# Reading a three-helix binder against a BLUF domain

The target is a BLUF domain-containing protein from *Aureimonas*; BLUF domains are flavin-binding modules that sense blue light. The binder is a 77-residue minibinder. Both chains are numbered sequentially from their first residue.

Target sequence: MNEEPLHTICYISMLLEEIPQRDVKRLAATFSASNLEVGITGCMGIRRREVMQVLEGPRDVVEDLFRRIQVDSRHVGITLMVSTGILRRRFDGWGMTELPYGAVVAVADQIRGIHGR

Starting design: NVEKELIKVYKKVMKNFRDTTDNKKSLKVAEKEFGEIHKKILKVDKKERESALELLDFLVYAFLFQLGERIEEQRRQ

Computed backbone of the complex, before any changes:
Amino acid sequence: MNEEPLHTICYISMLLEEIPQRDVKRLAATFSASNLEVGITGCMGIRRREVMQVLEGPRDVVEDLFRRIQVDSRHVGITLMVSTGILRRRFDGWGMTELPYGAVVAVADQIRGIHGR
Amino acid sequence: NVEKELIKVYKKVMKNFRDTTDNKKSLKVAEKEFGEIHKKILKVDKKERESALELLDFLVYAFLFQLGERIEEQRRQ
């Protein structure tokens, strides 16, 4: 049994430039490898320039990653939609899986509904 | 370009939002600033305009979401 407390965040942002679908897949694979190294799992969805990302892991690690995301010049309007403790990962084994944008929205809505925000 | 100007406007709106707890004042400032940049966006060429309107719509939503969260937070205190 994993006794380490887990945390999740969900945020939205807008890319300054639209990226091709092929590059979206490559981006997710790159994030997956680096995220797994530090204990982060999650998903992302991109709809044209709109990004939604769900991240899971130890609270300090998730918060450190979010700080780096906030200073990334490739996007603007970073808005934290959800930040809460969780009992179990939804994406265990997936450092970053790409999902349709609407599926990521549904995940975020489930987290908000279960935890009340 | 007009998107860079819009990003500066958003930063100004968000700075004002963070600097006060008066939600009505924050909304009035946002309405004024977003309204002014909207007028400028409508005057640029079609391609730049479409891209900038997409960004504006997103940033207005981002502001309103954060305002709504603060209204709810203040109501609970």

All structures and binding outcomes here are computed from predicted models, not measured.

The binder presents two of its helices to the target. Helix 3 does most of the work. Near its start, S51 hydrogen-bonds to target R49 through both its backbone and its side chain, and E54 forms salt bridges with target R48 and R49. Further along, L55 rests on target M14, and F58 sits at the center, touching I12, S13, M14, E50 and G77 of the target. Y61 reaches I12, F65 covers T79 and M81, and Q66 also lies against T79. Helix 1 adds a second edge: E3 pairs with target R49, I7 meets V76, and Y10 meets G77. The target surface is therefore part greasy and part strongly positive.

Each mutant below is built on the best design so far, called the baseline. A change is kept only if its mutant becomes the new baseline.

## 1. I7Y and S51D

This mutant changes I7 on helix 1 to tyrosine and S51 on helix 3 to aspartate. Predicted binding is weaker than the baseline's, so neither change is kept. Y7 still lies against target V76, as I7 did. D51 trades the serine side chain's hydrogen bond to R49 for a salt bridge with R48, while its backbone still bonds to R49. The new charge pairing looks sensible, so the contacts do not explain the loss, and a double mutant cannot say which change is responsible.

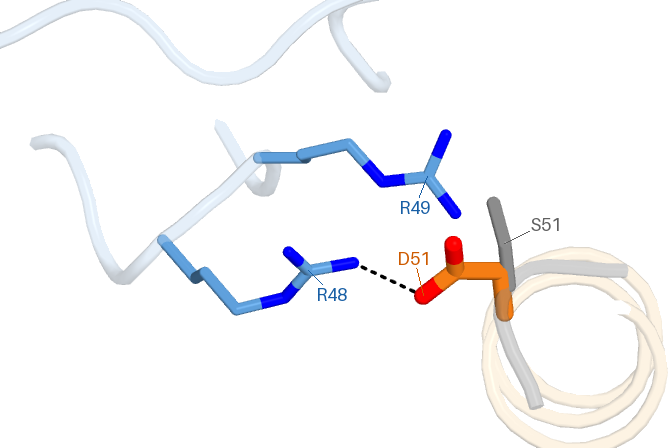
Close-up of S51D beside target R48 and R49, with the old side chain in gray, the new one in orange and the target in blue. Only one of the repeated predictions is pictured each time, with dashes for its possible hydrogen bonds; a bond that most other predictions lack is treated as absent in the text.

## 2. L59Y

Here L59, on helix 3 with only a marginal contact to target G77, becomes tyrosine. The change is expected to reduce affinity. Y59 does gain contacts of its own, with V76 and G77 of the target. Elsewhere, though, Y10 loses G77 and F65 loses T79. A likely reason is size: the bulky ring may claim space at the expense of its neighbors. The baseline keeps L59.

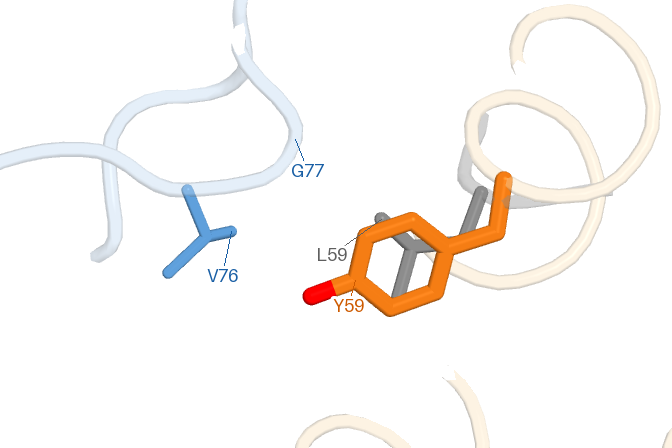
Close-up of L59Y with target V76 and G77.

## 3. F65M and E69Y

Two changes fall toward the far end of helix 3: F65 becomes methionine and E69 becomes tyrosine. Together they give weaker predicted binding, and the baseline stands. F65 had covered both T79 and M81 of the target, whereas M65 keeps only M81. E69 had a slight contact with target R112, and Y69 holds no steady contact at all. I7 picks up L16 and L59 picks up V76, but these gains do not rescue the mutant. Losing the broad aromatic face at 65 may contribute, although the pair leaves the blame shared.

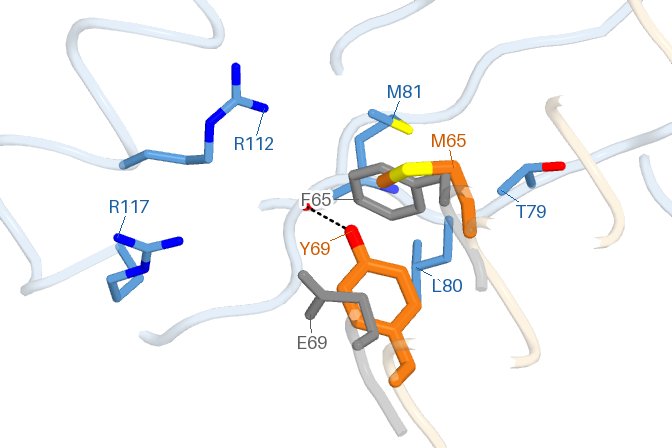
Close-up of F65M and E69Y with target T79, L80, M81, R112 and R117.

## 4. I7Y

Now the tyrosine at position 7 is tried alone. Predicted binding is again weaker, and I7 stays. Both side chains rest on target V76, so the listed contacts do not show why. One modest inference is that tyrosine, larger and more polar than isoleucine, suits this greasy contact less well.

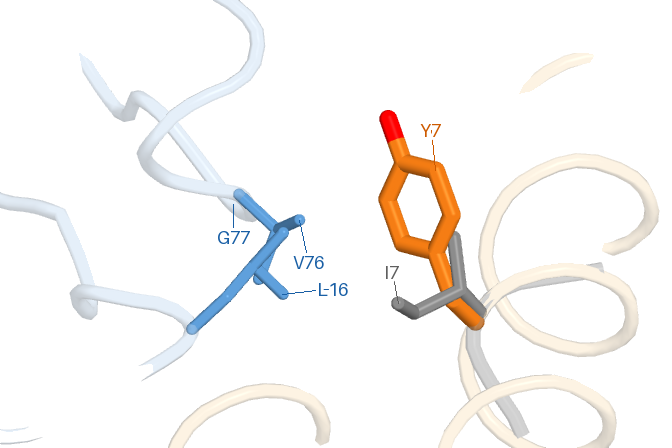
Close-up of I7Y with target L16, V76 and G77.

## 5. S51D

The aspartate at position 51 is also tried alone. This time predicted binding is stronger, and S51D is carried forward into a new baseline. The serine side chain's hydrogen bond to target R49 disappears, a salt bridge to R48 takes its place, and the backbone hydrogen bond to R49 remains. The probable benefit is charge: an acid should suit this arginine-rich patch better than a neutral serine. Set beside the two previous tests of these positions, the result suggests that I7Y was the burden in the first double mutant.

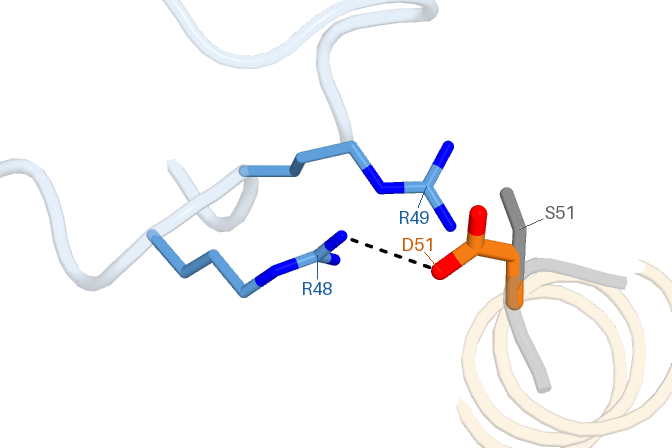
Close-up of S51D with target R48 and R49.

## 6. E54D

One helical turn from position 51, E54 is shortened to aspartate, which keeps the negative charge. The change is expected to reduce affinity, and E54 is retained. In the baseline, E54 bridges both R48 and R49 and also rests on M14, despite lying near the like-charged E50 of the target. D54 keeps only the salt bridge to R48. The shorter side chain probably cannot serve all these partners at once, so length seems to matter here as well as charge.

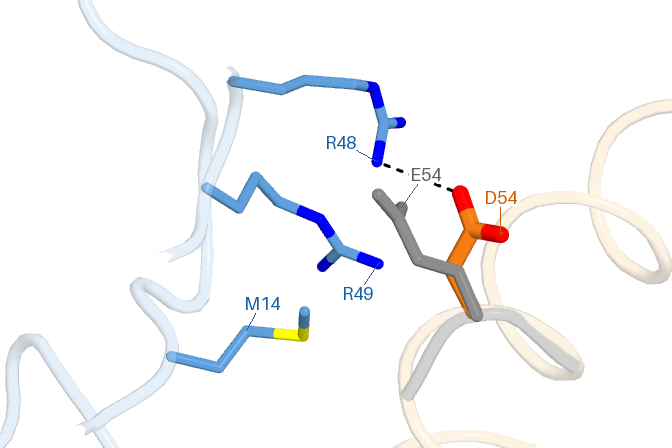
Close-up of E54D with target M14, R48 and R49.

## 7. L55M and E72R

This mutant swaps L55 for methionine and, near the end of helix 3, E72 for arginine. Predicted binding is stronger, and both changes enter the baseline. L55 touched only target M14; M55 touches M14 and V76. F58 also gains E50, and L59 gains V76. E72 had no steady contact, while R72 comes near R112, a pairing of like charges that should not help by itself. The flexible methionine is the more plausible contributor, but the two changes are not separated.

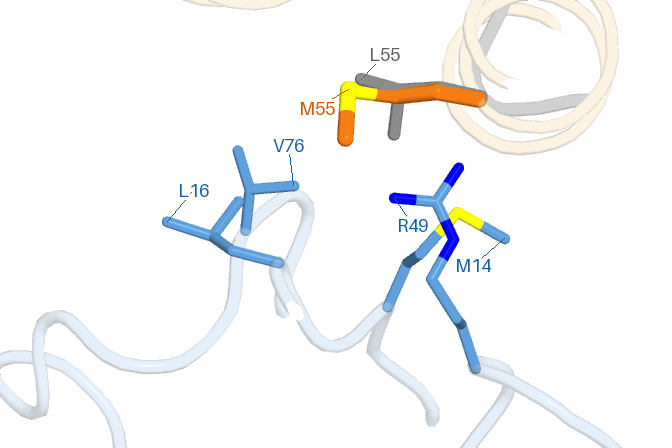
Close-up of L55M with target M14, L16, R49 and V76.

## 8. D51P and M55I

Both positions altered in the current baseline change again, D51 to proline and M55 to isoleucine. Predicted binding is much weaker, so D51 and M55 remain. P51 has only a marginal contact with target R49, having lost both the salt bridge to R48 and the backbone hydrogen bond. I55 still meets M14 but exchanges V76 for R49. Nearby, E54 loses M14 and its salt bridge to R49, while I7 gains L16. Uncharged proline cannot replace the acid's pairing, which probably accounts for part of the drop.

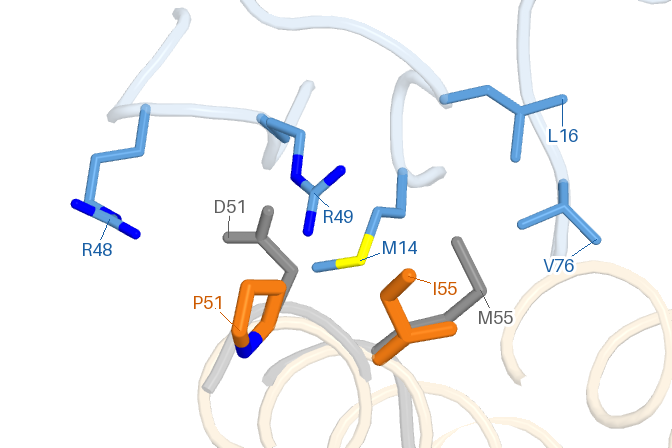
Close-up of D51P and M55I with target M14, L16, R48, R49 and V76.

## 9. D51V and Q66N

Position 51 now receives valine, and Q66, further along helix 3, becomes asparagine. The combination gives weaker predicted binding and is set aside. V51 preserves the backbone hydrogen bond to target R49 but loses the salt bridge to R48. N66, shorter than glutamine, keeps only a faint contact with T79. Either loss could matter; the missing negative charge beside the arginines is a reasonable suspect.

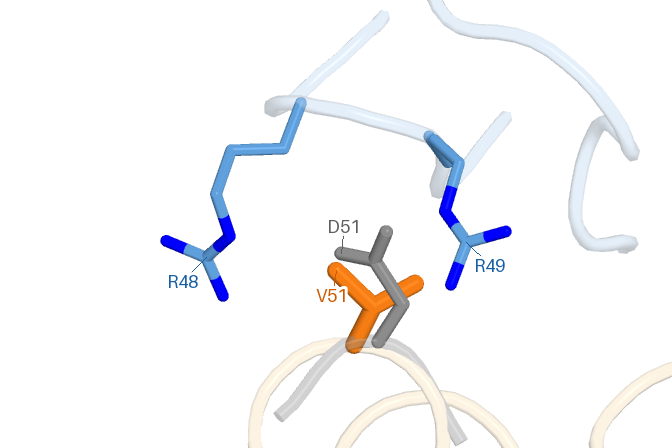
Close-up of D51V with target R48 and R49.

## 10. A62H

A62 is a small residue in the middle of helix 3, lightly touching target G77 and T79. Replacing it with histidine makes predicted binding much weaker, and alanine stays. Taken alone, the new side chain looks productive: H62 lies against G77 and hydrogen-bonds to T79. The cost appears around it, where I7 loses V76, Y10 loses G77 and F58 loses E50. Histidine is probably too large for this spot, so that a local gain disturbs the wider interface.

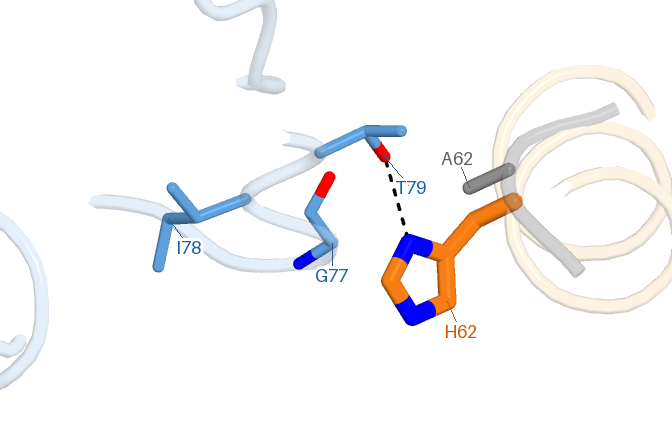
Close-up of A62H with target G77, I78 and T79.

## 11. D51Y and E54M

Two neighboring acids are replaced together, D51 by tyrosine and E54 by methionine. Predicted binding is much weaker, and both acids remain in the baseline. Y51 makes only slight contact with target R48 and R49, and M54 only grazes R48. The salt bridges from both positions are gone, as are the backbone hydrogen bond at 51 and the contact between E54 and M14. Removing two negative charges from a positive patch is the likely problem, though the shares of the two changes are unknown.

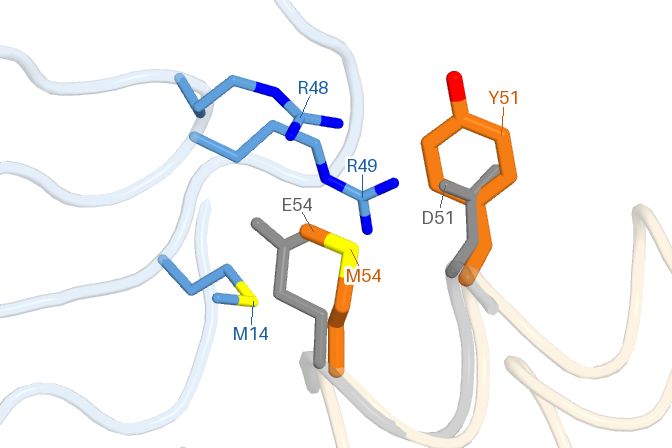
Close-up of D51Y and E54M with target M14, R48 and R49.

## 12. F58D

F58, the central aromatic residue of helix 3, becomes aspartate. Predicted binding is much weaker, and F58 stays. The baseline phenylalanine touches I12, S13, M14, E50 and G77 of the target. For the mutant, the model cannot place the binder reliably, so no replacement contacts can be described. A small charged side chain is a poor substitute for a large greasy ring, and its negative charge is unlikely to suit a site that includes E50.

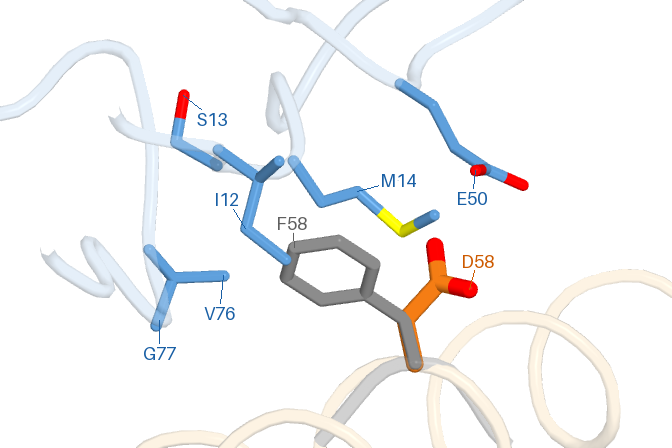
Close-up of F58D, laid onto the earlier design's pose, with target I12, S13, M14, E50, V76 and G77.

## 13. E3F and I71E

On helix 1, E3 becomes phenylalanine; on helix 3, I71 becomes glutamate. The pair is expected to reduce affinity, and neither change is kept. E3 had a salt bridge with target R49, but F3 finds no steady contact. Position 71 has none before or after. Loss of the charge pairing at position 3 is the visible difference, although an indirect effect of I71E cannot be excluded.

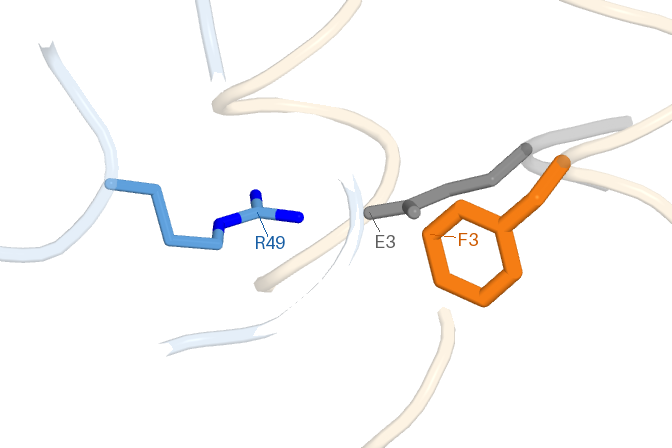
Close-up of E3F with target R49.

## 14. E3F and E54D

The phenylalanine at position 3 returns, now joined by the shorter acid at position 54. Predicted binding is much weaker, and both glutamates stay. F3 only brushes target R49. D54 retains its salt bridge to R48 but loses the one to R49 and the contact with M14. Farther away, E69 also loses a salt bridge with R112. With both of R49's glutamate partners gone, weakened charge pairing is a likely cause.

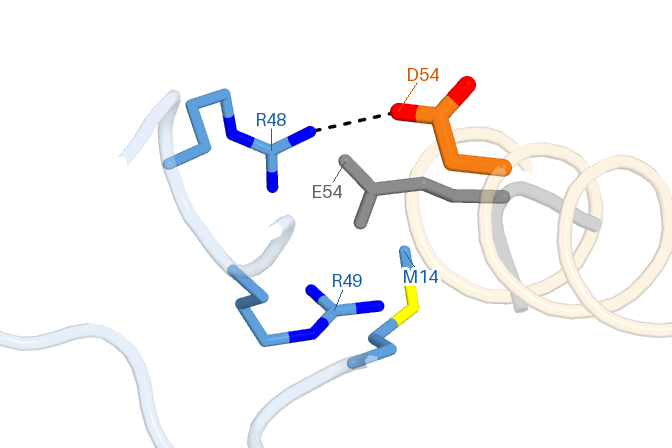
Close-up of E54D with target M14, R48 and R49.

## 15. M55L and A62T

This mutant returns position 55 to leucine and places threonine at 62. Predicted binding is weaker, so M55 and A62 remain. L55 keeps target M14 but loses V76. T62 makes a fuller contact with T79 than alanine did, yet F58 loses E50 and L59 loses V76. Leucine's shorter reach may explain the loss at 55, but the effect of threonine cannot be separated from it.

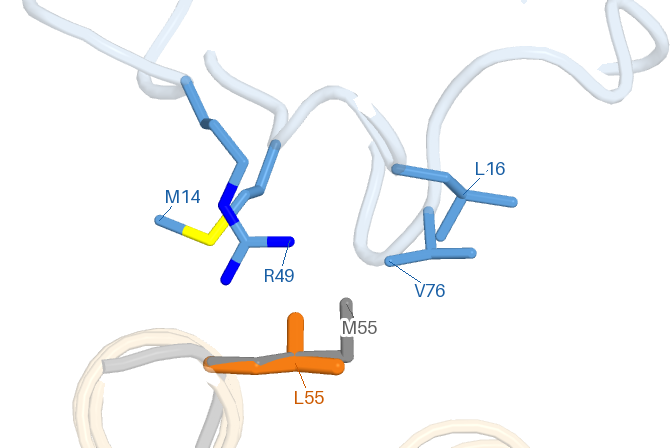
Close-up of M55L with target M14, L16, R49 and V76.

## 16. F65W

F65 becomes tryptophan, a larger aromatic. Predicted binding is essentially unchanged, and the baseline keeps phenylalanine. In this baseline F65 touches T79, M81 and R112 of the target; W65 holds all three and adds a side-chain hydrogen bond to the backbone of L80. Y61 gains M81, but E69 loses its salt bridge with R112, and R72 no longer sits near that same arginine. Gains and losses may roughly cancel, and the site evidently tolerates either aromatic.

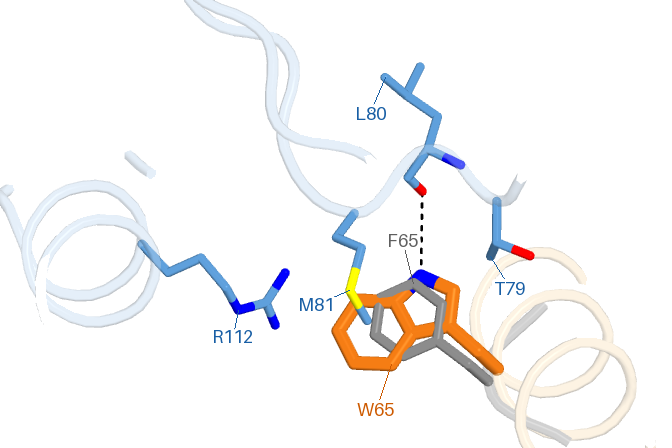
Close-up of F65W with target T79, L80, M81 and R112.

## 17. F65M

Methionine is now tested at position 65 by itself. The change gives weaker predicted binding, and F65 is retained. M65 keeps target M81 but gives up T79 and R112. I7 loses V76, F58 loses E50 and Q66 loses T79, while Y10 gains V76 and A62 gains G77. Methionine is greasy but has no aromatic ring, which probably leaves this patch less well covered.

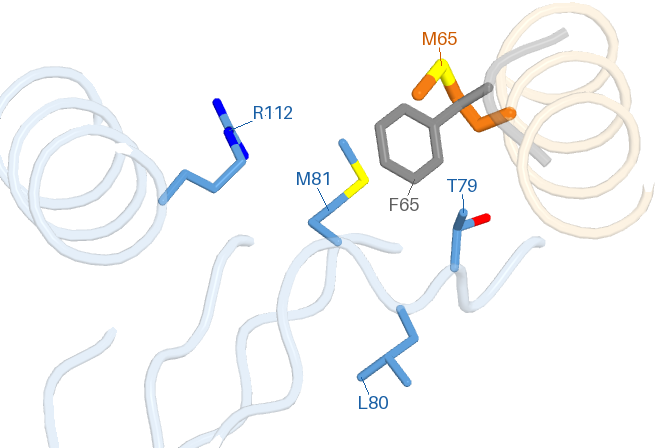
Close-up of F65M with target T79, L80, M81 and R112.

## 18. H38L and A62S

H38, on helix 2 and away from the target, becomes leucine, while A62 becomes serine. Predicted binding is stronger, and both changes join the baseline. Position 38 has no steady target contact either way. S62 turns alanine's light touch into a hydrogen bond with target T79, and Y61 gains M81. Serine adds polarity with little bulk, a plausible advantage here, but H38L could also contribute indirectly.

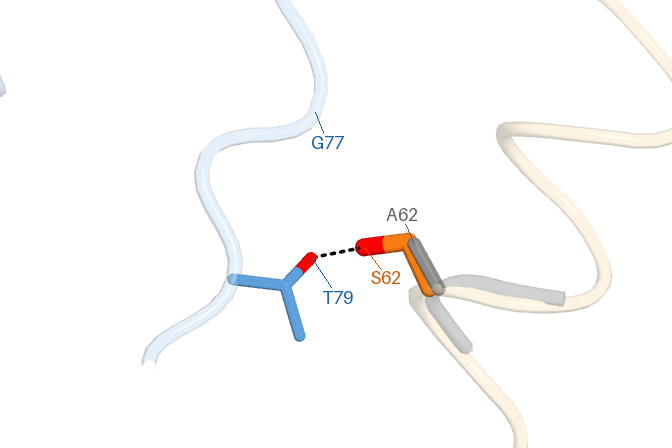
Close-up of A62S with target G77 and T79.

## 19. L59M and F65M

Two helix 3 residues, L59 and F65, both become methionine. Predicted binding is much weaker, and the baseline is unchanged. M59 moves from target V76 to M14, and M65 keeps M81 but loses T79. D51 loses its backbone hydrogen bond to R49, while E54 loses M14 and its salt bridge to R49. New contacts from I7 to L16 and from Q66 to T79 do not compensate. The missing aromatic ring at 65 is a likely contributor; the part played by L59M is not isolated.

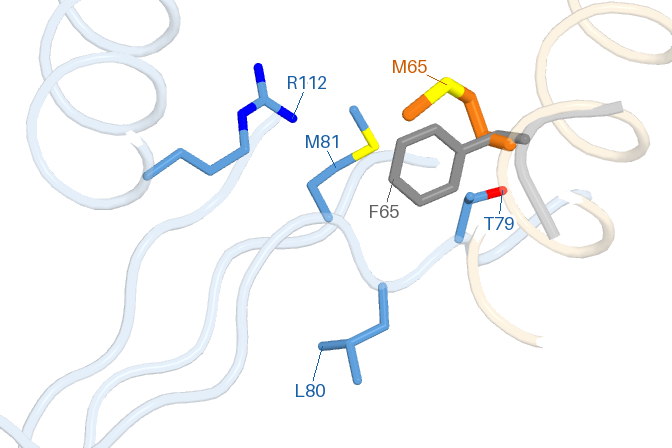
Close-up of F65M with target T79, L80, M81 and R112.

## The best design

The best design is the baseline carrying S51D, L55M, E72R, H38L and A62S. Its predicted binding is much stronger than that of the starting design, and its interface is modelled with confidence.

Final design: NVEKELIKVYKKVMKNFRDTTDNKKSLKVAEKEFGEILKKILKVDKKEREDALEMLDFLVYSFLFQLGERIREQRRQ

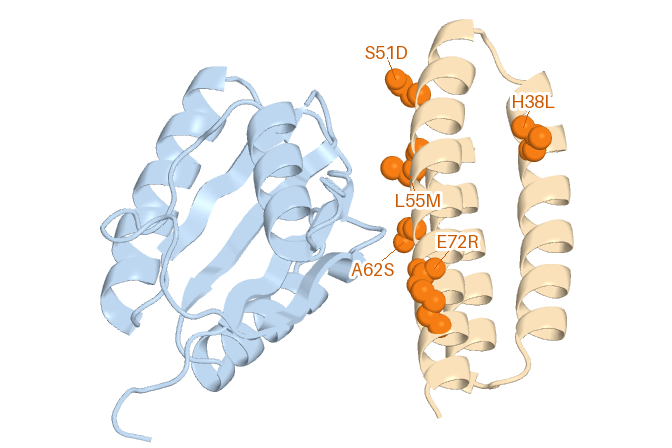
The whole final complex, with the target in pale blue, the binder in pale orange and the side chains that differ from the start shown as orange spheres.

## What this target wants from a binder

The predictions favor negative charge facing target R48 and R49. Position 51 does best with aspartate, and position 54 favors glutamate over the shorter aspartate. E3 appears useful too, though it was only changed alongside other residues. Neutral replacements at 51 and 54 are best avoided.

The greasy center favors a large aromatic at 58, where aspartate fares very badly. Position 65 also wants an aromatic: phenylalanine and tryptophan are predicted to be about equal, while methionine falls short in every test. Isoleucine is preferred to tyrosine at 7, and leucine to tyrosine at 59. At 55, methionine's contact with both M14 and V76 looks helpful, but every test there included a second change.

Position 62 calls for restraint. Histidine and serine both hydrogen-bond to target T79, yet histidine is predicted to bind much more weakly, while serine appears in a stronger double mutant. A small side chain therefore seems the safer choice. The wider lesson is that a new contact is worth having only if the contacts around it survive.